A minibinder for ribose-5-phosphate isomerase

A lone tryptophan, set in a helix among arginines, glutamates and serines, marked the site studied on ribose-5-phosphate isomerase from Candidatus Berkelbacteria. All structures and binding effects described here were computed, not measured.

Target sequence: MLYIAADHAGYNMKEFIRSKMAARGVAFEDFGTFSTEQDDYPAVANRVAKEVIKTGGKGILICGSGVGVSIAANRHKGVRAALLWGRAVARRSREEEDANIACLPARLITNEDAWEIVSTFLSTTFSHLDRYKRRVKQLDA

Starting binder, 65 residues: GPAEELAALEAEYARIDAEVDALFDEKPRQAPQNPEGDPELEARIDELIARLIRLLIRMREVRAQ

Modelled complex:
Amino acid sequence: MLYIAADHAGYNMKEFIRSKMAARGVAFEDFGTFSTEQDDYPAVANRVAKEVIKTGGKGILICGSGVGVSIAANRHKGVRAALLWGRAVARRSREEEDANIACLPARLITNEDAWEIVSTFLSTTFSHLDRYKRRVKQLDA
Amino acid sequence: GPAEELAALEAEYARIDAEVDALFDEKPRQAPQNPEGDPELEARIDELIARLIRLLIRMREVRAQ
Repeated sequence: MLYIAADHAGYNMKEFIRSKMAARGVAFEDFGTFSTEQDDYPAVANRVAKEVIKTGGKGILICGSGVGVSIAANRHKGVRAALLWGRAVARRSREEEDANIACLPARLITNEDAWEIVSTFLSTTFSHLDRYKRRVKQLDA
Repeated sequence: GPAEELAALEAEYARIDAEVDALFDEKPRQAPQNPEGDPELEARIDELIARLIRLLIRMREVRAQ
């Protein structure tokens, strides 16, 4: 299952990504925010993180720089949230870190960049090489 | 059987993943003189990505059998 949320700074980018996913039949749950009115990023990050852990799903979190949602999400044991600013880092976060949450910097990338990142994140498999499995186990400890 | 189906799905994933990677390498950056970019290329990339997502879902289903 896929979960998406943003603070106020990421609201418009979240709506753009939702539109792209809906057009392509990608199922998701949206935990807000639901307007451009100011909202606090830790609440939405925590909600997505909890659902990702509960279900084994994936998450998309968006704030101004991506940093705040990344920090908040990574406070949850089992979350591997990656700050993603391009397709190449999105691909590597999946292949090498088995990242389960993508964190996007709405003020630093375009909506088109965000879609490239999200589509790559959702379509990339974990490589399962022994060195990466070992590192993921250490991250989850 | 399931092992043969999984191997076929993995091979298809690898082919499509390589094609997507190559298409991203040829994708031009959006510029003011071409604000629409290359709509045919974008549609092709999006189609192949949707296929990759479906393949990942199917492979998970086969592994759970």

The binder presented two helices. Its first ran past the target's R87, R91, E116 and T125, while its second lay along the target's R24, W115, S119, L122 and S123. Each variant was made from the working design, the best so far, and compared with it.

The first edit, I49V, shortened a second-helix residue that rested on the target's S119. It nudged predicted binding upward and was kept. Valine still touched S119, and the contacts did not explain the gain.

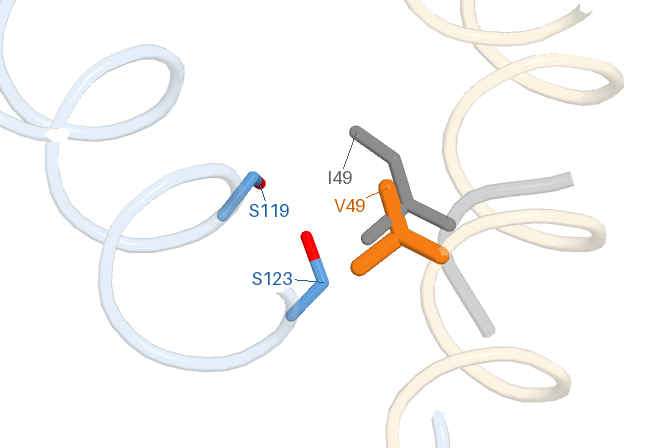
I49V beside target S119 and S123, with the old side chain gray, the new one orange and target residues blue. Dashes in these pictures mark polar contacts in a single prediction; the text goes by what most predictions agree on, which may be fewer bonds.

R29Q/D46G replaced an arginine paired with the target's D113 and E116, and an aspartate that paired with its K20 and R24 and hydrogen-bonded to W115. Modelled recognition was poorer than in the working design. No reliable pose emerged; lost salt bridges or a helix loosened by glycine could have been responsible.

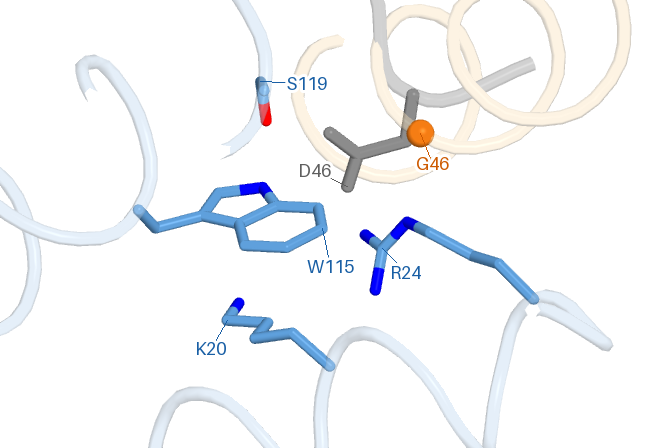
D46G with target K20, R24, W115 and S119.

F24M exchanged a first-helix ring that lay against the target's R87 and E116. If tested, it would be expected to fall far behind the working design. The binder's placement became uncertain, perhaps because methionine offered neither a flat face nor a polar tip to these charged neighbors.

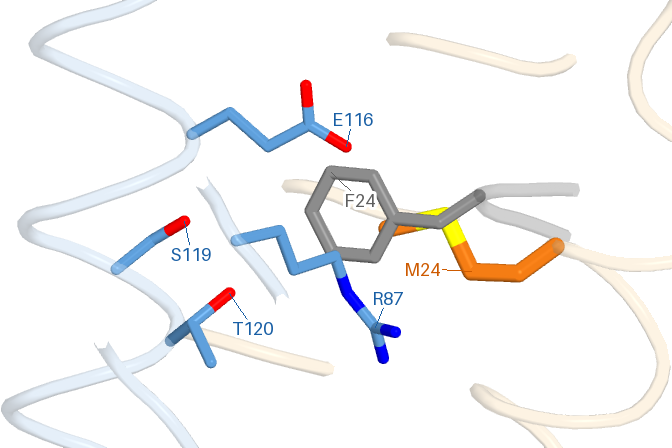
F24M with target R87, E116, S119 and T120.

P28D altered a proline that only grazed the target's E112. Introducing it sharply decreased predicted affinity. The complex could not be modelled with confidence, and an added acid near the target's E112 and E116 may have been repelled.

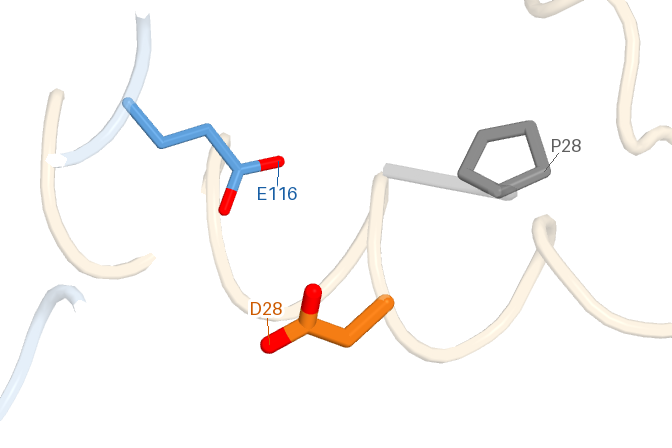
P28D, overlaid on the earlier pose, near target E116.

D21Q neutralized a first-helix aspartate that formed a salt bridge with the target's R87. The computed verdict was unfavorable. No dependable pose was found, suggesting that this version of the binder relied on that charge pair.

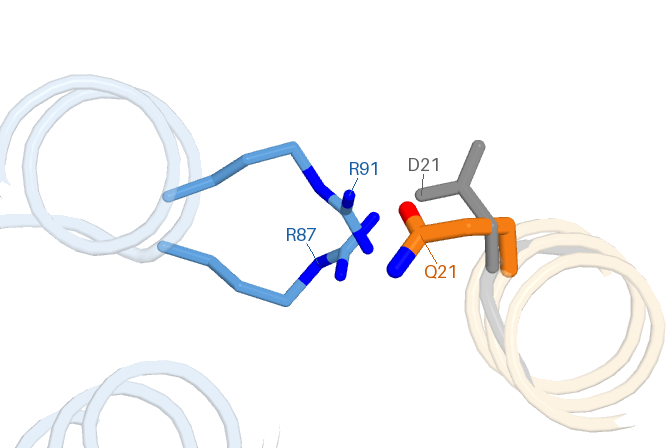
D21Q, overlaid on the earlier pose, with target R87 and R91.

Y13F removed the hydroxyl from a tyrosine that lay against the target's S123 and T125 and hydrogen-bonded to their backbone. With it, the binder was predicted to rank far below the working design. Docking became uncertain. Since only the hydroxyl differed, its hydrogen bonds probably anchored this end of the interface.

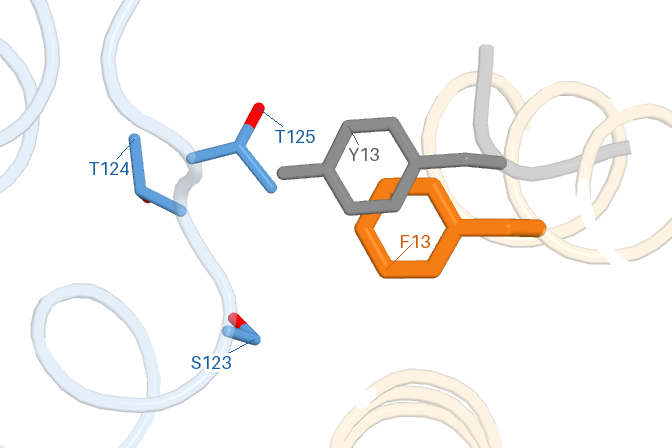
Y13F with target S123, T124 and T125.

F24R/L56M changed the ring against the target's R87 and E116, along with a second-helix leucine touching its S123 and T125. The pair pushed predicted binding upward and was carried forward. The new arginine kept the ring's partners and added hydrogen bonds to the target's S119 and T120, while methionine spread across L122 through T125. The binder's D25 gained a salt bridge to R87, although its K27, D46 and V49 each lost a contact. Either edit, or both, could have supplied the gain.

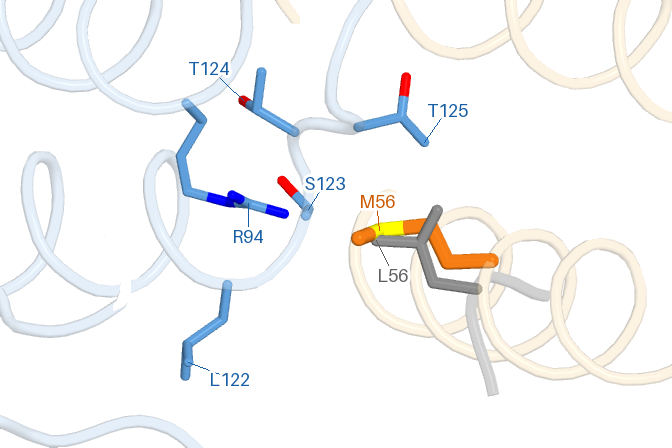
L56M with target R94 and L122 through T125.

V49P/L52D replaced two second-helix residues, a valine now only brushing the target's S119 and S123 and a leucine resting on S123. Modelled recognition was much poorer, with no trustworthy pose. Proline tends to break helices and aspartate is costly to bury, so either could have done the damage.

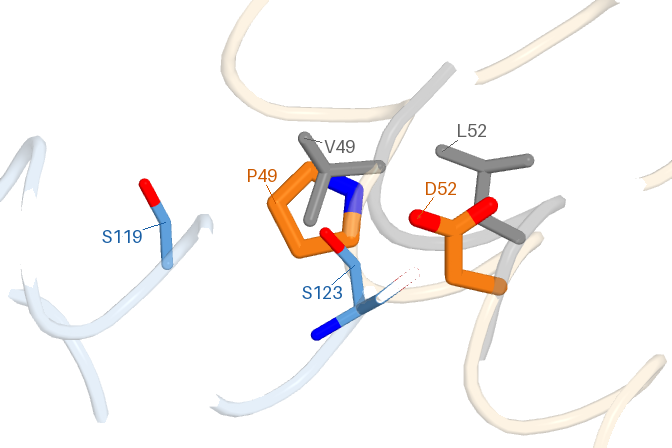
V49P/L52D, overlaid on the earlier pose, with target S119 and S123.

K27E reversed the charge of a lysine then paired with the target's E112. In a test, it should trail the working design by a wide margin, according to the prediction. The binder had no settled placement, plausibly because an attraction had become a repulsion.

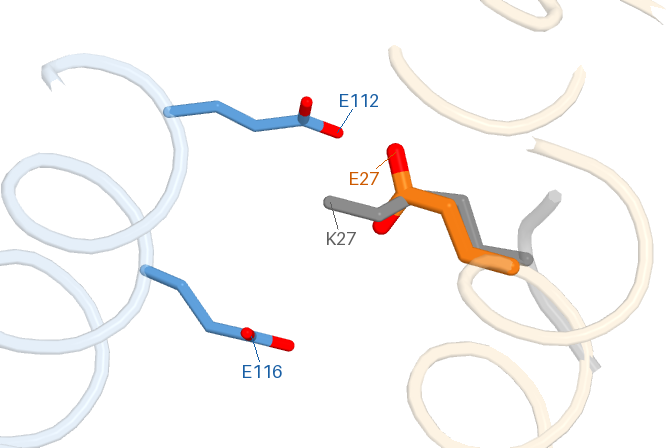
K27E, overlaid on the earlier pose, with target E112 and E116.

D46W put a large ring in place of the aspartate paired with the target's R24. It increased predicted affinity and joined the working design. Tryptophan lay against the target's R24, V26 and W115. Covering this partly nonpolar patch apparently outweighed the loss of that salt bridge and of those from the binder's R29 to the target's E112 and D113.

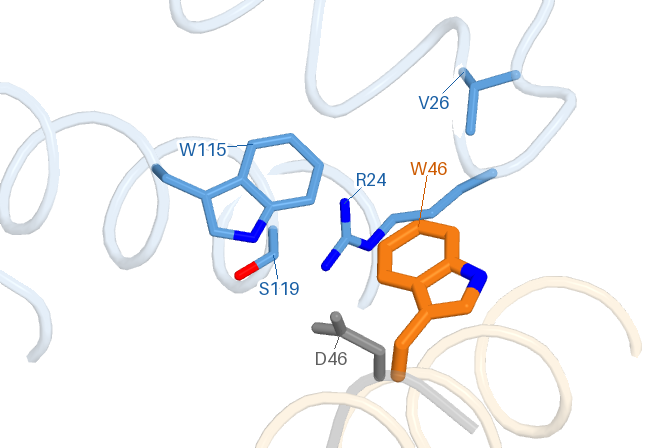
D46W with target R24, V26, W115 and S119.

Y13W/L52V enlarged the tyrosine bonded to the backbone of the target's S123 and T125, and shortened the leucine on S123. The computed verdict was strongly unfavorable. The binder shifted: tryptophan kept only the S123 hydrogen bond, and valine scarcely reached L122 and S123. The binder's D17 and W46 found new contacts, but its R24, D25 and I53 lost some. The blame could not be divided between the edits.

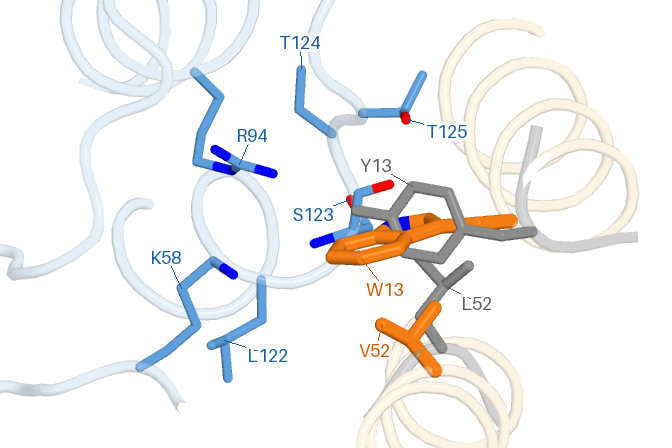
Y13W/L52V, with the old binder overlaid on the new pose, near target K58, R94 and L122 through T125.

D21Q was tried again, at a point when the aspartate bridged both R87 and R91 of the target. The variant was predicted to rank above the working design and replaced it. Glutamine hydrogen-bonded to R87 and lay against R91, and the binder's R24 no longer sat close to R87's like charge. The binder's D25, which had gained its own pairing with R87 since the earlier attempt, may have made this acid dispensable. The same edit thus had opposite outcomes in different surroundings.

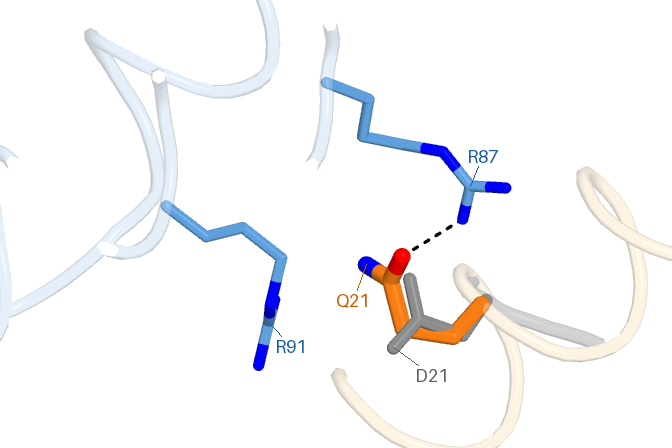
D21Q with target R87 and R91.

M56E placed a charge where methionine covered the target's L122 through T125. It drove predicted binding steeply downward. No credible pose remained, probably because a carboxylate gave up its water poorly against this uncharged stretch.

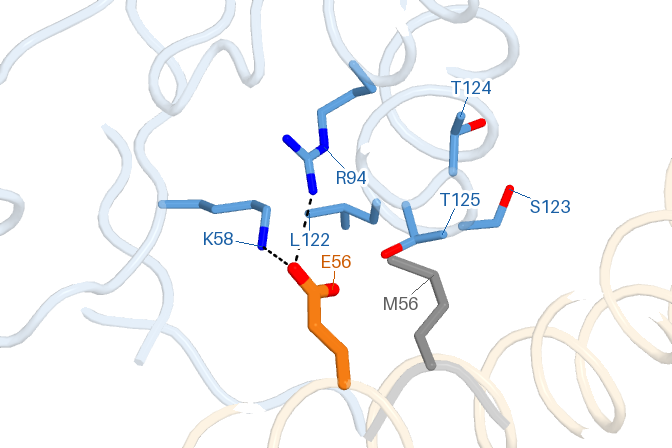
M56E with target K58, R94 and L122 through T125.

D17N/M56F neutralized the aspartate paired with the target's R91 and put a ring in place of the methionine on L122 through T125. Modelled recognition was far poorer, and the pose was indeterminate. The lost salt bridge, the rigid ring or both may have been at fault.

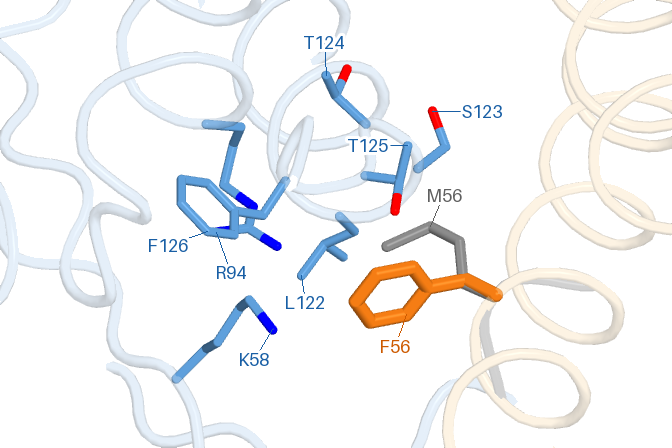
M56F, overlaid on the earlier pose, with target K58, R94 and L122 through F126.

R24D reversed the binder arginine that lay against the target's R87, paired with E116 and hydrogen-bonded to S119 and T120. If tested, it would be expected to finish far behind the working design. No firm pose was obtained. Aspartate was presumably too short for those hydrogen bonds and was repelled by E116.

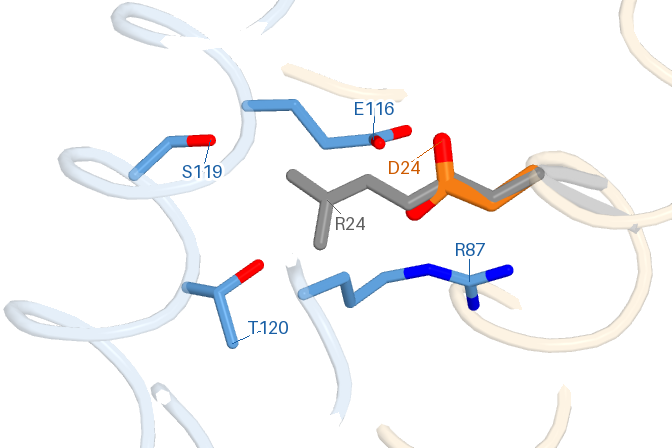
R24D, overlaid on the earlier pose, with target R87, E116, S119 and T120.

W46D restored aspartate where tryptophan covered the target's R24, V26 and W115. The reversal decreased predicted affinity. The salt bridge to the target's R24 returned, but contact with V26 and W115 vanished, supporting the inference that coverage mattered more here than charge.

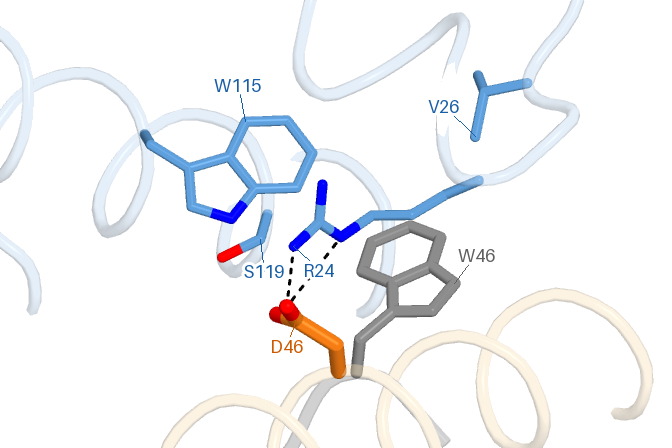
W46D with target R24, V26, W115 and S119.

P28R replaced a proline that by then had no lasting contact with the target. The computed verdict was favorable, and the edit was kept. The arginine's only noted neighbor was the like-charged R87 of the target, which did not explain the gain. The binder's K27 did regain its salt bridge to the target's E112, so the benefit may have been indirect.

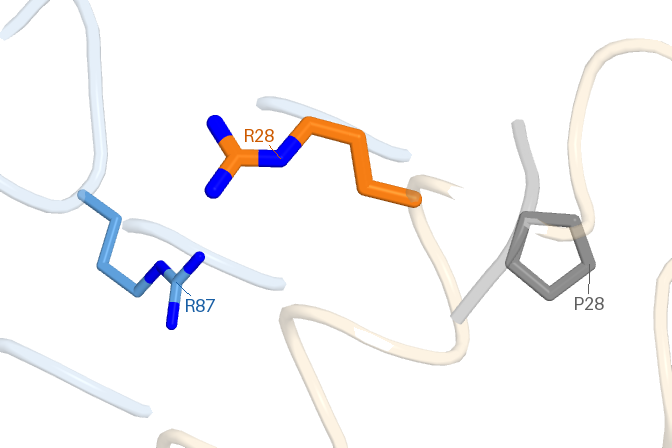
P28R near target R87.

W46Y/M56E changed both the tryptophan on the target's R24, V26 and W115 and the methionine on L122 through T125. The variant was predicted to rank far below the working design and could not be placed reliably. M56E had already fared as badly alone, so little could be learned about the tyrosine.

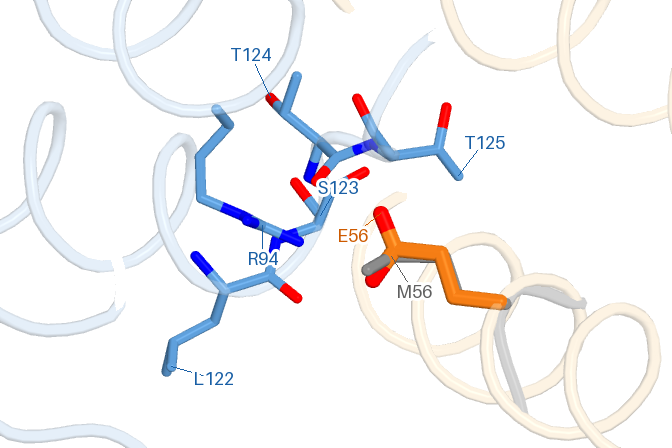
M56E, overlaid on the earlier pose, with target R94 and L122 through T125.

Q21K put a positive charge where glutamine hydrogen-bonded to the target's R87 and lay against R91. It pushed predicted binding downward. Lysine hardly touched R87, and the binder's R24 again sat near that arginine, suggesting a crowding of positive charges.

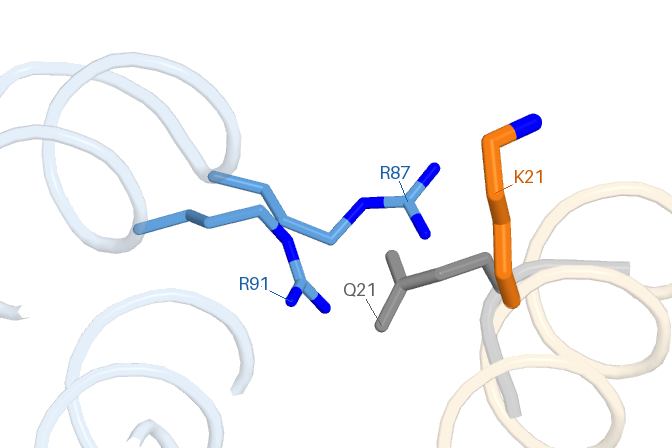
Q21K with target R87 and R91.

The best design overall carried D21Q/F24R/P28R/D46W/I49V/L56M. It was predicted to bind far better than the start, with a confidently modelled interface.

Final binder: GPAEELAALEAEYARIDAEVQALRDEKRRQAPQNPEGDPELEARIWELVARLIRLMIRMREVRAQ

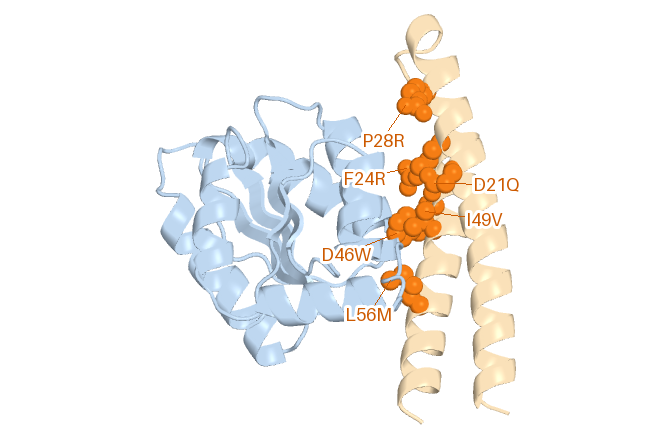
The final complex, with the target pale blue, the binder pale orange and side chains that differ from the start as orange spheres.

On the binder's first helix, the predictions favored precise polar partners: tyrosine at 13 for the backbone of the target's S123 and T125, a long arginine at 24 for E116 and S119, and lysine at 27 for E112. The target's R91 and R87 were met by acids at binder positions 17 and 25, though neither was tested alone. Glutamine was preferred at 21 only in the later setting, and arginine at 28 helped for unclear reasons.

On the second helix, the predictions favored nonpolar coverage: tryptophan at 46 over the target's R24, V26 and W115, valine over isoleucine at 49, and L52, I53 and a flexible M56 along the target's L122 through T125. They disfavored acids at binder positions 24, 27, 28 and 56, lysine at 21, methionine at 24, and loss of the hydroxyl at 13.